Designing a minibinder for a bacterial DUF328 domain protein

The target, a bacterial DUF328 domain protein: MKILFSPSETKIAGGDELKFDKSSLIFPNLYEKRVLALHKFNDFLQNASFDELSKLFGLKKDEEVKYYSNDIFSKPLMKAILRYNGVAYEYLKYRSLDENAQSYIDENTLIFSNLYGSILAKNFIVDYKLKQGENLPDFVFDDFYKQNFSDELDKMLENEDIIDLRAGFYEKFYTIKKPFLTVKFLKNGKVVSHFAKAYRGILLRELAINKVQTIDEFYNLNIKKLKINKIIQKKLRNEIIFDIFE

The starting binder, 71 residues long: MTEEEAEEAIRRVDAEKAGYRDAIHALIKANGSLAVQLELLDVLRVVYVELRAQRDELERRLKAAREARRR

The site is a mostly helical target surface spanning Glu32 to Asn47 and Lys66 to Ser74, with Asn70 and Asp71 in a loop. All structures and binding outcomes here are computed, with no experiment behind them. Each mutant is compared with the parent, the best design so far, and replacements are always in the binder.

1. The first mutant combines Gln37Trp, Leu38Asp and Arg45Lys. Gln37 grazes target Leu36, Leu38 rests on target Glu32, Val35 and Leu36, and Arg45 lies against target Phe73 and forms a salt bridge with Asp71. This mutant is predicted to bind far more weakly than the parent, with no reliable pose. Aspartate probably suits neither the greasy patch nor the neighbouring acid.

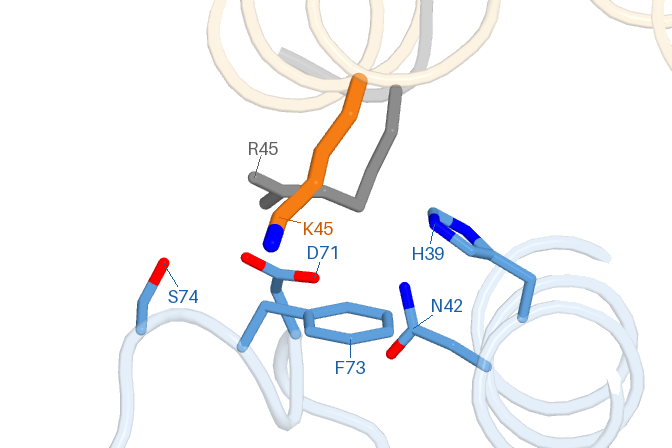
Arg45Lys overlaid on the parent's pose near target Asp71 and Phe73, with the old side chain gray, the new one orange and target residues blue. In every panel, a dashed line is a polar contact in that particular model; some don't hold up in repeat predictions, and the text doesn't count them.

2. Next come Leu38Glu and Arg52Leu. Leu38 covers target Val35 and Leu36, while Arg52 hydrogen-bonds to target Gln46 and Ser69. Predicted binding worsens sharply, and no dependable placement emerges. Both replacements plausibly hurt: one puts charge on a nonpolar patch, and the other removes hydrogen-bond donors.

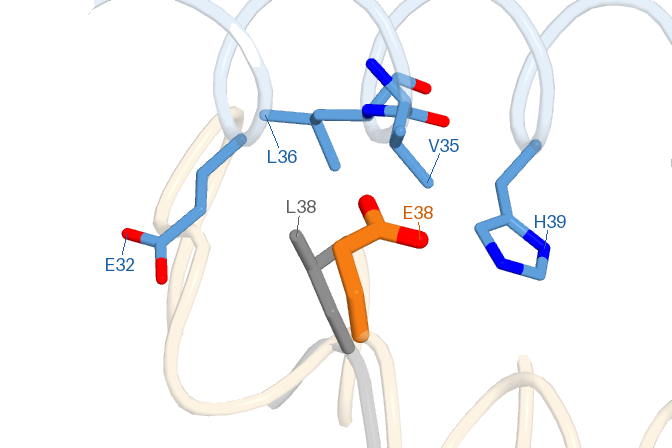
Leu38Glu overlaid on the parent's pose beside target Glu32, Val35 and Leu36.

3. Leu34Phe and Leu41Pro alter leucines that contact target Glu32, Lys33 and Leu36, and target His39, respectively. The modelled complex is much less stable, its arrangement uncertain. Proline lacks the backbone NH a helix needs and may distort the binder's second helix.

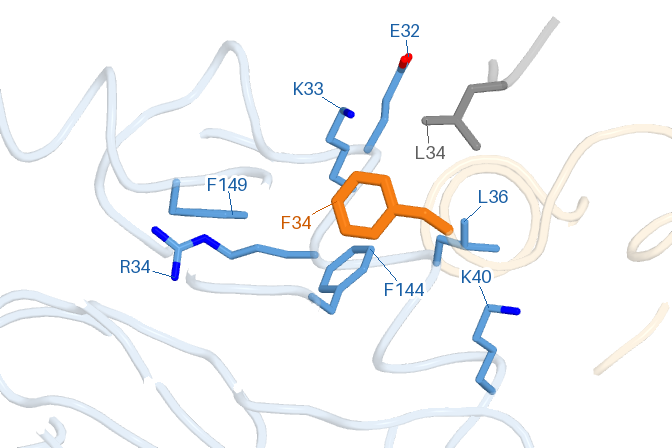
Leu34Phe overlaid on the parent's pose near target Glu32, Lys33 and Leu36.

4. This mutant carries Leu38Val and Val49Pro. Leu38 sits on target Glu32, Val35 and Leu36, and Val49 on target Asp71. It is expected to bind more weakly than the parent. The shorter Val38 misses Val35, and Pro49 only brushes Asp71. Despite some gains elsewhere, binder Ile28 and Arg45 also lose packing contacts, suggesting a looser fit.

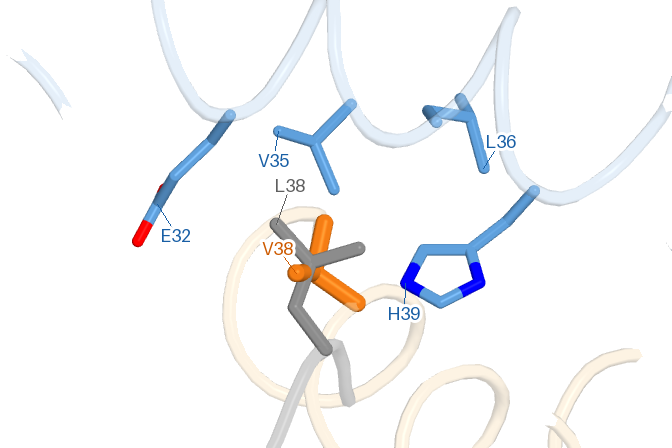
Leu38Val beside target Glu32, Val35 and Leu36.

5. Arg21Tyr, Leu41Trp and Arg45Phe replace residues touching target Asn47, His39, and Asp71 and Phe73, respectively. Computed binding falls steeply, without a trustworthy pose. Phenylalanine cannot keep the salt bridge to Asp71, and three new rings may crowd the interface.

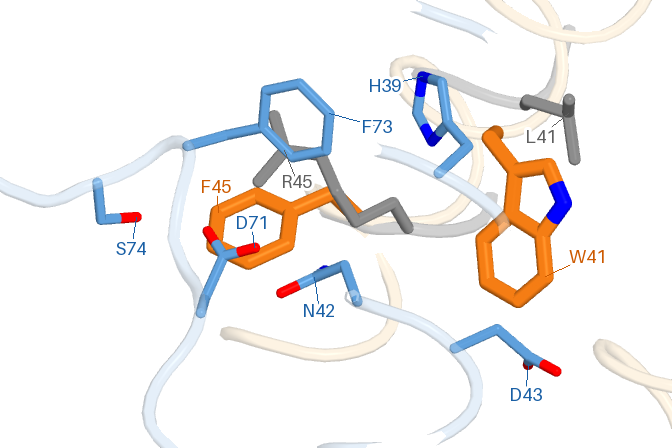
Arg45Phe and Leu41Trp overlaid on the parent's pose near target His39, Asp71 and Phe73.

6. Ile24His and Ala35Tyr change residues that only skim target Asp43 and Glu32, respectively. The complex is predicted to be less stable, and the binder's position is uncertain. Such light contacts do not explain the loss.

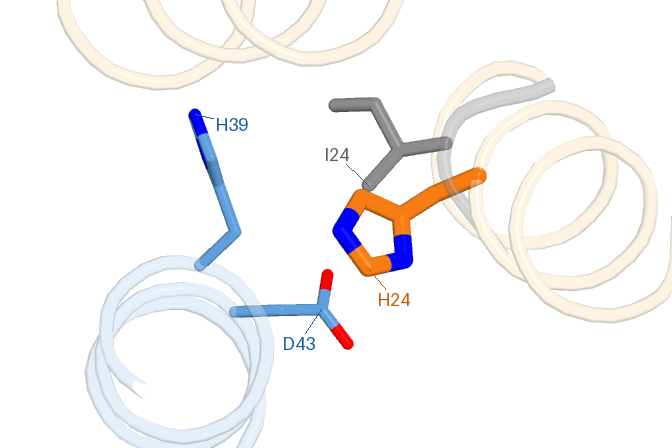
Ile24His near target His39 and Asp43.

7. Here Gln37Asn accompanies Leu38Pro. Gln37 lightly touches target Leu36, and Leu38 nestles against Glu32, Val35 and Leu36 of the target. Modelled binding is far weaker than the parent's, with no credible placement. Proline likely sacrifices both the leucine's packing and the regularity of the helix.

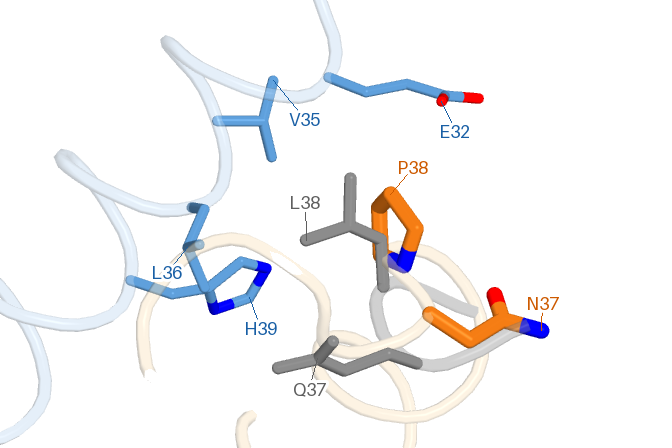
Leu38Pro and Gln37Asn overlaid on the parent's pose near target Val35 and Leu36.

8. Leu34Phe now pairs with Asp42Gly. Leu34 leans on target Glu32, Lys33 and Leu36, while Asp42 just reaches target His39. Predicted binding worsens greatly, leaving the pose unresolved. Phenylalanine may fit poorly, but both its appearances come with a helix-weakening partner, so its own effect is unknown.

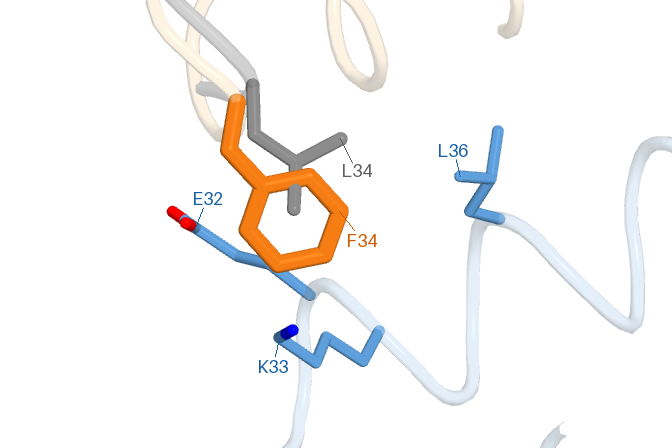
Leu34Phe overlaid on the parent's pose against target Glu32, Lys33 and Leu36.

9. The replacements are Gln37Ile, Tyr48Arg and Arg52Lys. Gln37 grazes target Leu36, Tyr48 lies on target Gln46 and hydrogen-bonds to Asn47, and Arg52 bonds to target Gln46 and Ser69. The computed complex is far less stable and has no convincing geometry. Lysine keeps the charge at position 52 but may be unable to reproduce arginine's spread of hydrogen bonds.

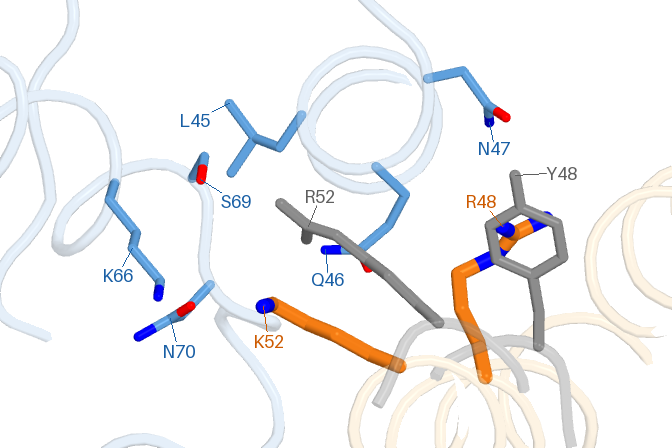
Tyr48Arg and Arg52Lys overlaid on the parent's pose near target Gln46, Asn47 and Ser69.

10. This mutant has Arg21His, His25Gln and Tyr48Gln. Arg21 rests on target Asn47, His25 hydrogen-bonds to target Asp43, and Tyr48 contacts target Gln46 and Asn47. It is predicted to bind far more strongly and becomes the parent. His21 keeps the Asn47 contact and adds a hydrogen bond to Asp43, while both glutamines preserve their predecessors' interactions. Binder Lys17 gains a bond to the target's Gln46 backbone. The richer polar network probably helps, though no single replacement can be credited.

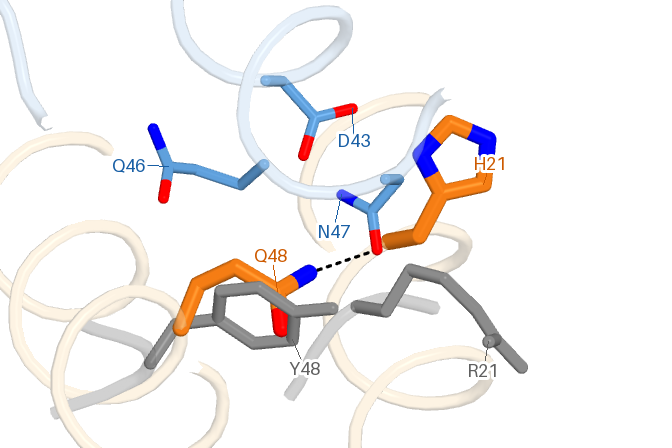
Tyr48Gln and Arg21His with target Asp43, Gln46 and Asn47.

11. Asn31Thr changes a loop residue with no lasting target contact, and Ala35Lys one that brushes target Glu32. Predicted binding improves, and both are carried forward. Thr31 makes no steady contact either, Lys35 still only brushes Glu32, and binder Ile24 and Ile28 lose some packing. The contacts do not explain the gain, although lysine may feel a loose attraction to the glutamate.

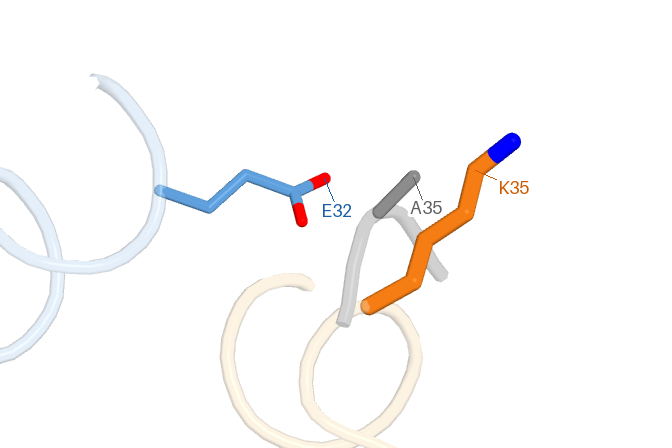
Ala35Lys near target Glu32.

12. Leu38Met, Leu41Val and Val49Tyr alter residues packed against the target's Val35 patch, His39 and Asp71, respectively. The modelled complex is much less stable, with no reliable pose. Valine may fall short of His39 and tyrosine may crowd Asp71, so simply staying hydrophobic seems insufficient.

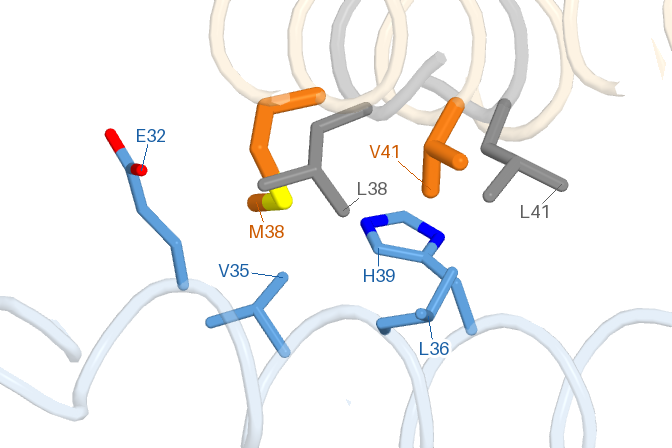
Leu38Met and Leu41Val near target Val35, Leu36 and His39.

13. Next are His21Gln, Leu38His and Leu44Lys. His21 engages target Asp43 and Asn47, Leu38 covers target Val35 and Leu36, and Leu44 skims target Asp43. This mutant is expected to bind far more weakly than the parent, and its placement is unclear. A polar ring probably serves the nonpolar patch poorly, and the bond from position 21 may also suffer.

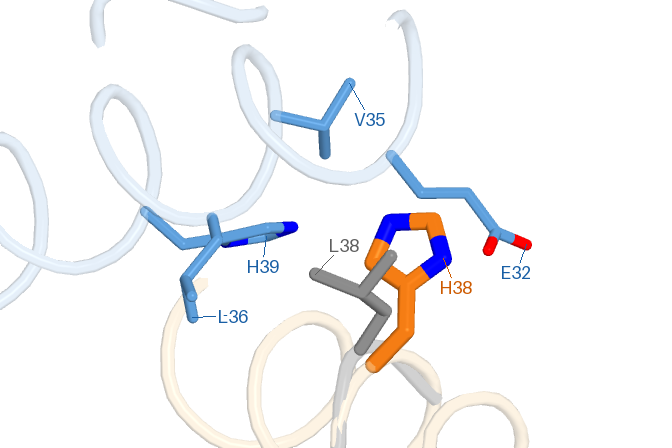
Leu38His overlaid on the parent's pose beside target Glu32, Val35 and Leu36.

14. Leu38Gln, Leu41Asp and Asp56Asn replace the leucines on target Val35 and His39 and an aspartate salt-bridged to target Lys66. Computed binding deteriorates severely, with no dependable pose. Making both leucines polar likely costs hydrophobic packing, and neutral asparagine cannot form the salt bridge.

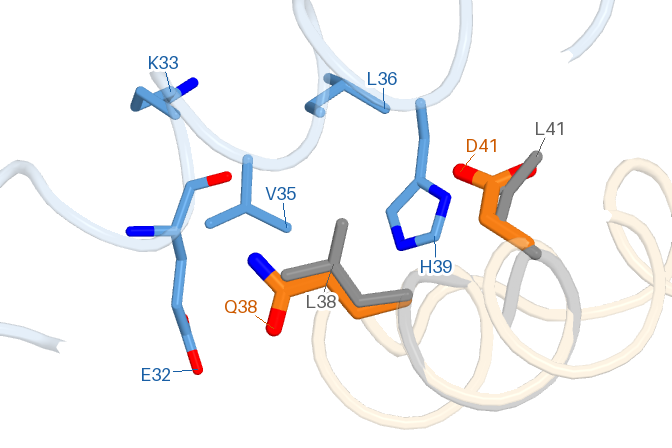
Leu38Gln and Leu41Asp overlaid on the parent's pose near target Val35, Leu36 and His39.

15. This mutant combines Leu27Gln, Leu41Tyr and Asp42Glu. Leu27 has no steady target contact, Leu41 lies against target His39, and Asp42 grazes the same histidine. The complex is predicted to be more stable, making this the parent. Tyr41 keeps His39 and also reaches target Leu36, while contacts at positions 27 and 42 are unchanged. The ring's wider coverage is a plausible reason, though its effect is not isolated.

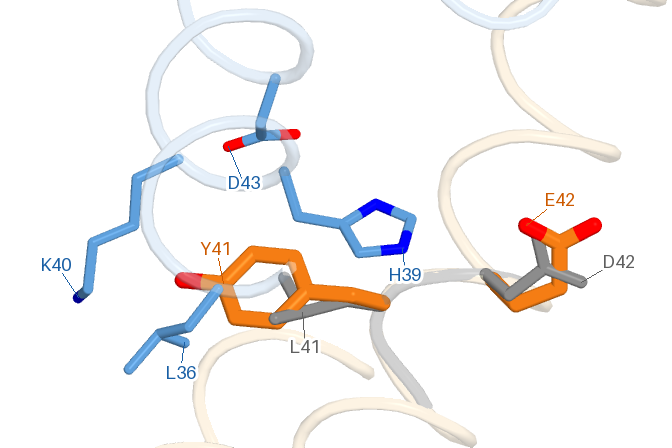
Leu41Tyr and Asp42Glu near target Leu36 and His39.

16. Gln37Leu joins Arg52Tyr. Gln37 lightly touches target Leu36, while Arg52 now hydrogen-bonds to target Gln46, Ser69 and Asn70. Modelled binding is far weaker than the parent's. Leu37 settles onto Leu36, and binder Lys17 and Gln48 gain hydrogen bonds, but Tyr52 merely brushes target Lys66, Ser69 and Asn70. Losing arginine's network apparently outweighs those gains.

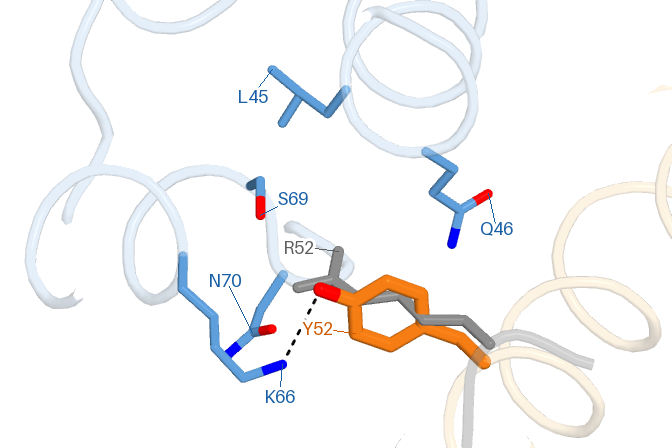
Arg52Tyr near target Gln46, Lys66, Ser69 and Asn70.

The best design is mutant 15, which accumulates Arg21His, His25Gln, Leu27Gln, Asn31Thr, Ala35Lys, Leu41Tyr, Asp42Glu and Tyr48Gln. Its interface is confidently modelled, and its predicted binding is far stronger than the starting binder's.

Its sequence: MTEEEAEEAIRRVDAEKAGYHDAIQAQIKATGSLKVQLELYEVLRVVQVELRAQRDELERRLKAAREARRR

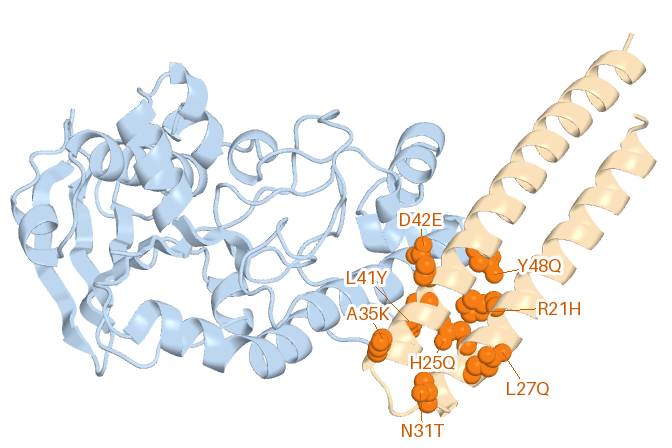
The final complex, with the target pale blue, the binder pale orange and side chains that differ from the start as orange spheres.

The predictions favor a binder that covers the target's Val35 and Leu36 with nonpolar side chains and meets the rest of the site largely with polar ones. Binder Leu34 and Leu38 supply that cover, and Tyr41 extends it from target Leu36 to His39. Binder His21 and Gln25 hydrogen-bond to target Asp43, while Lys17 bonds to the backbone of target Gln46 and Gln48 rests on that residue. Binder Arg45 and the compact Val49 meet target Asp71, with Arg45 also lying on Phe73. Binder Arg52 bonds to target Gln46, Ser69 and Asn70, and binder Asp56 pairs with target Lys66.

The predictions disfavor proline or glycine in the second helix, polar residues at position 38, and giving up Arg45 or Arg52, even for lysine. Every mutant that replaces Leu34, Leu38 or either of those arginines fares worse, but each carries other replacements too, so these preferences remain inferences.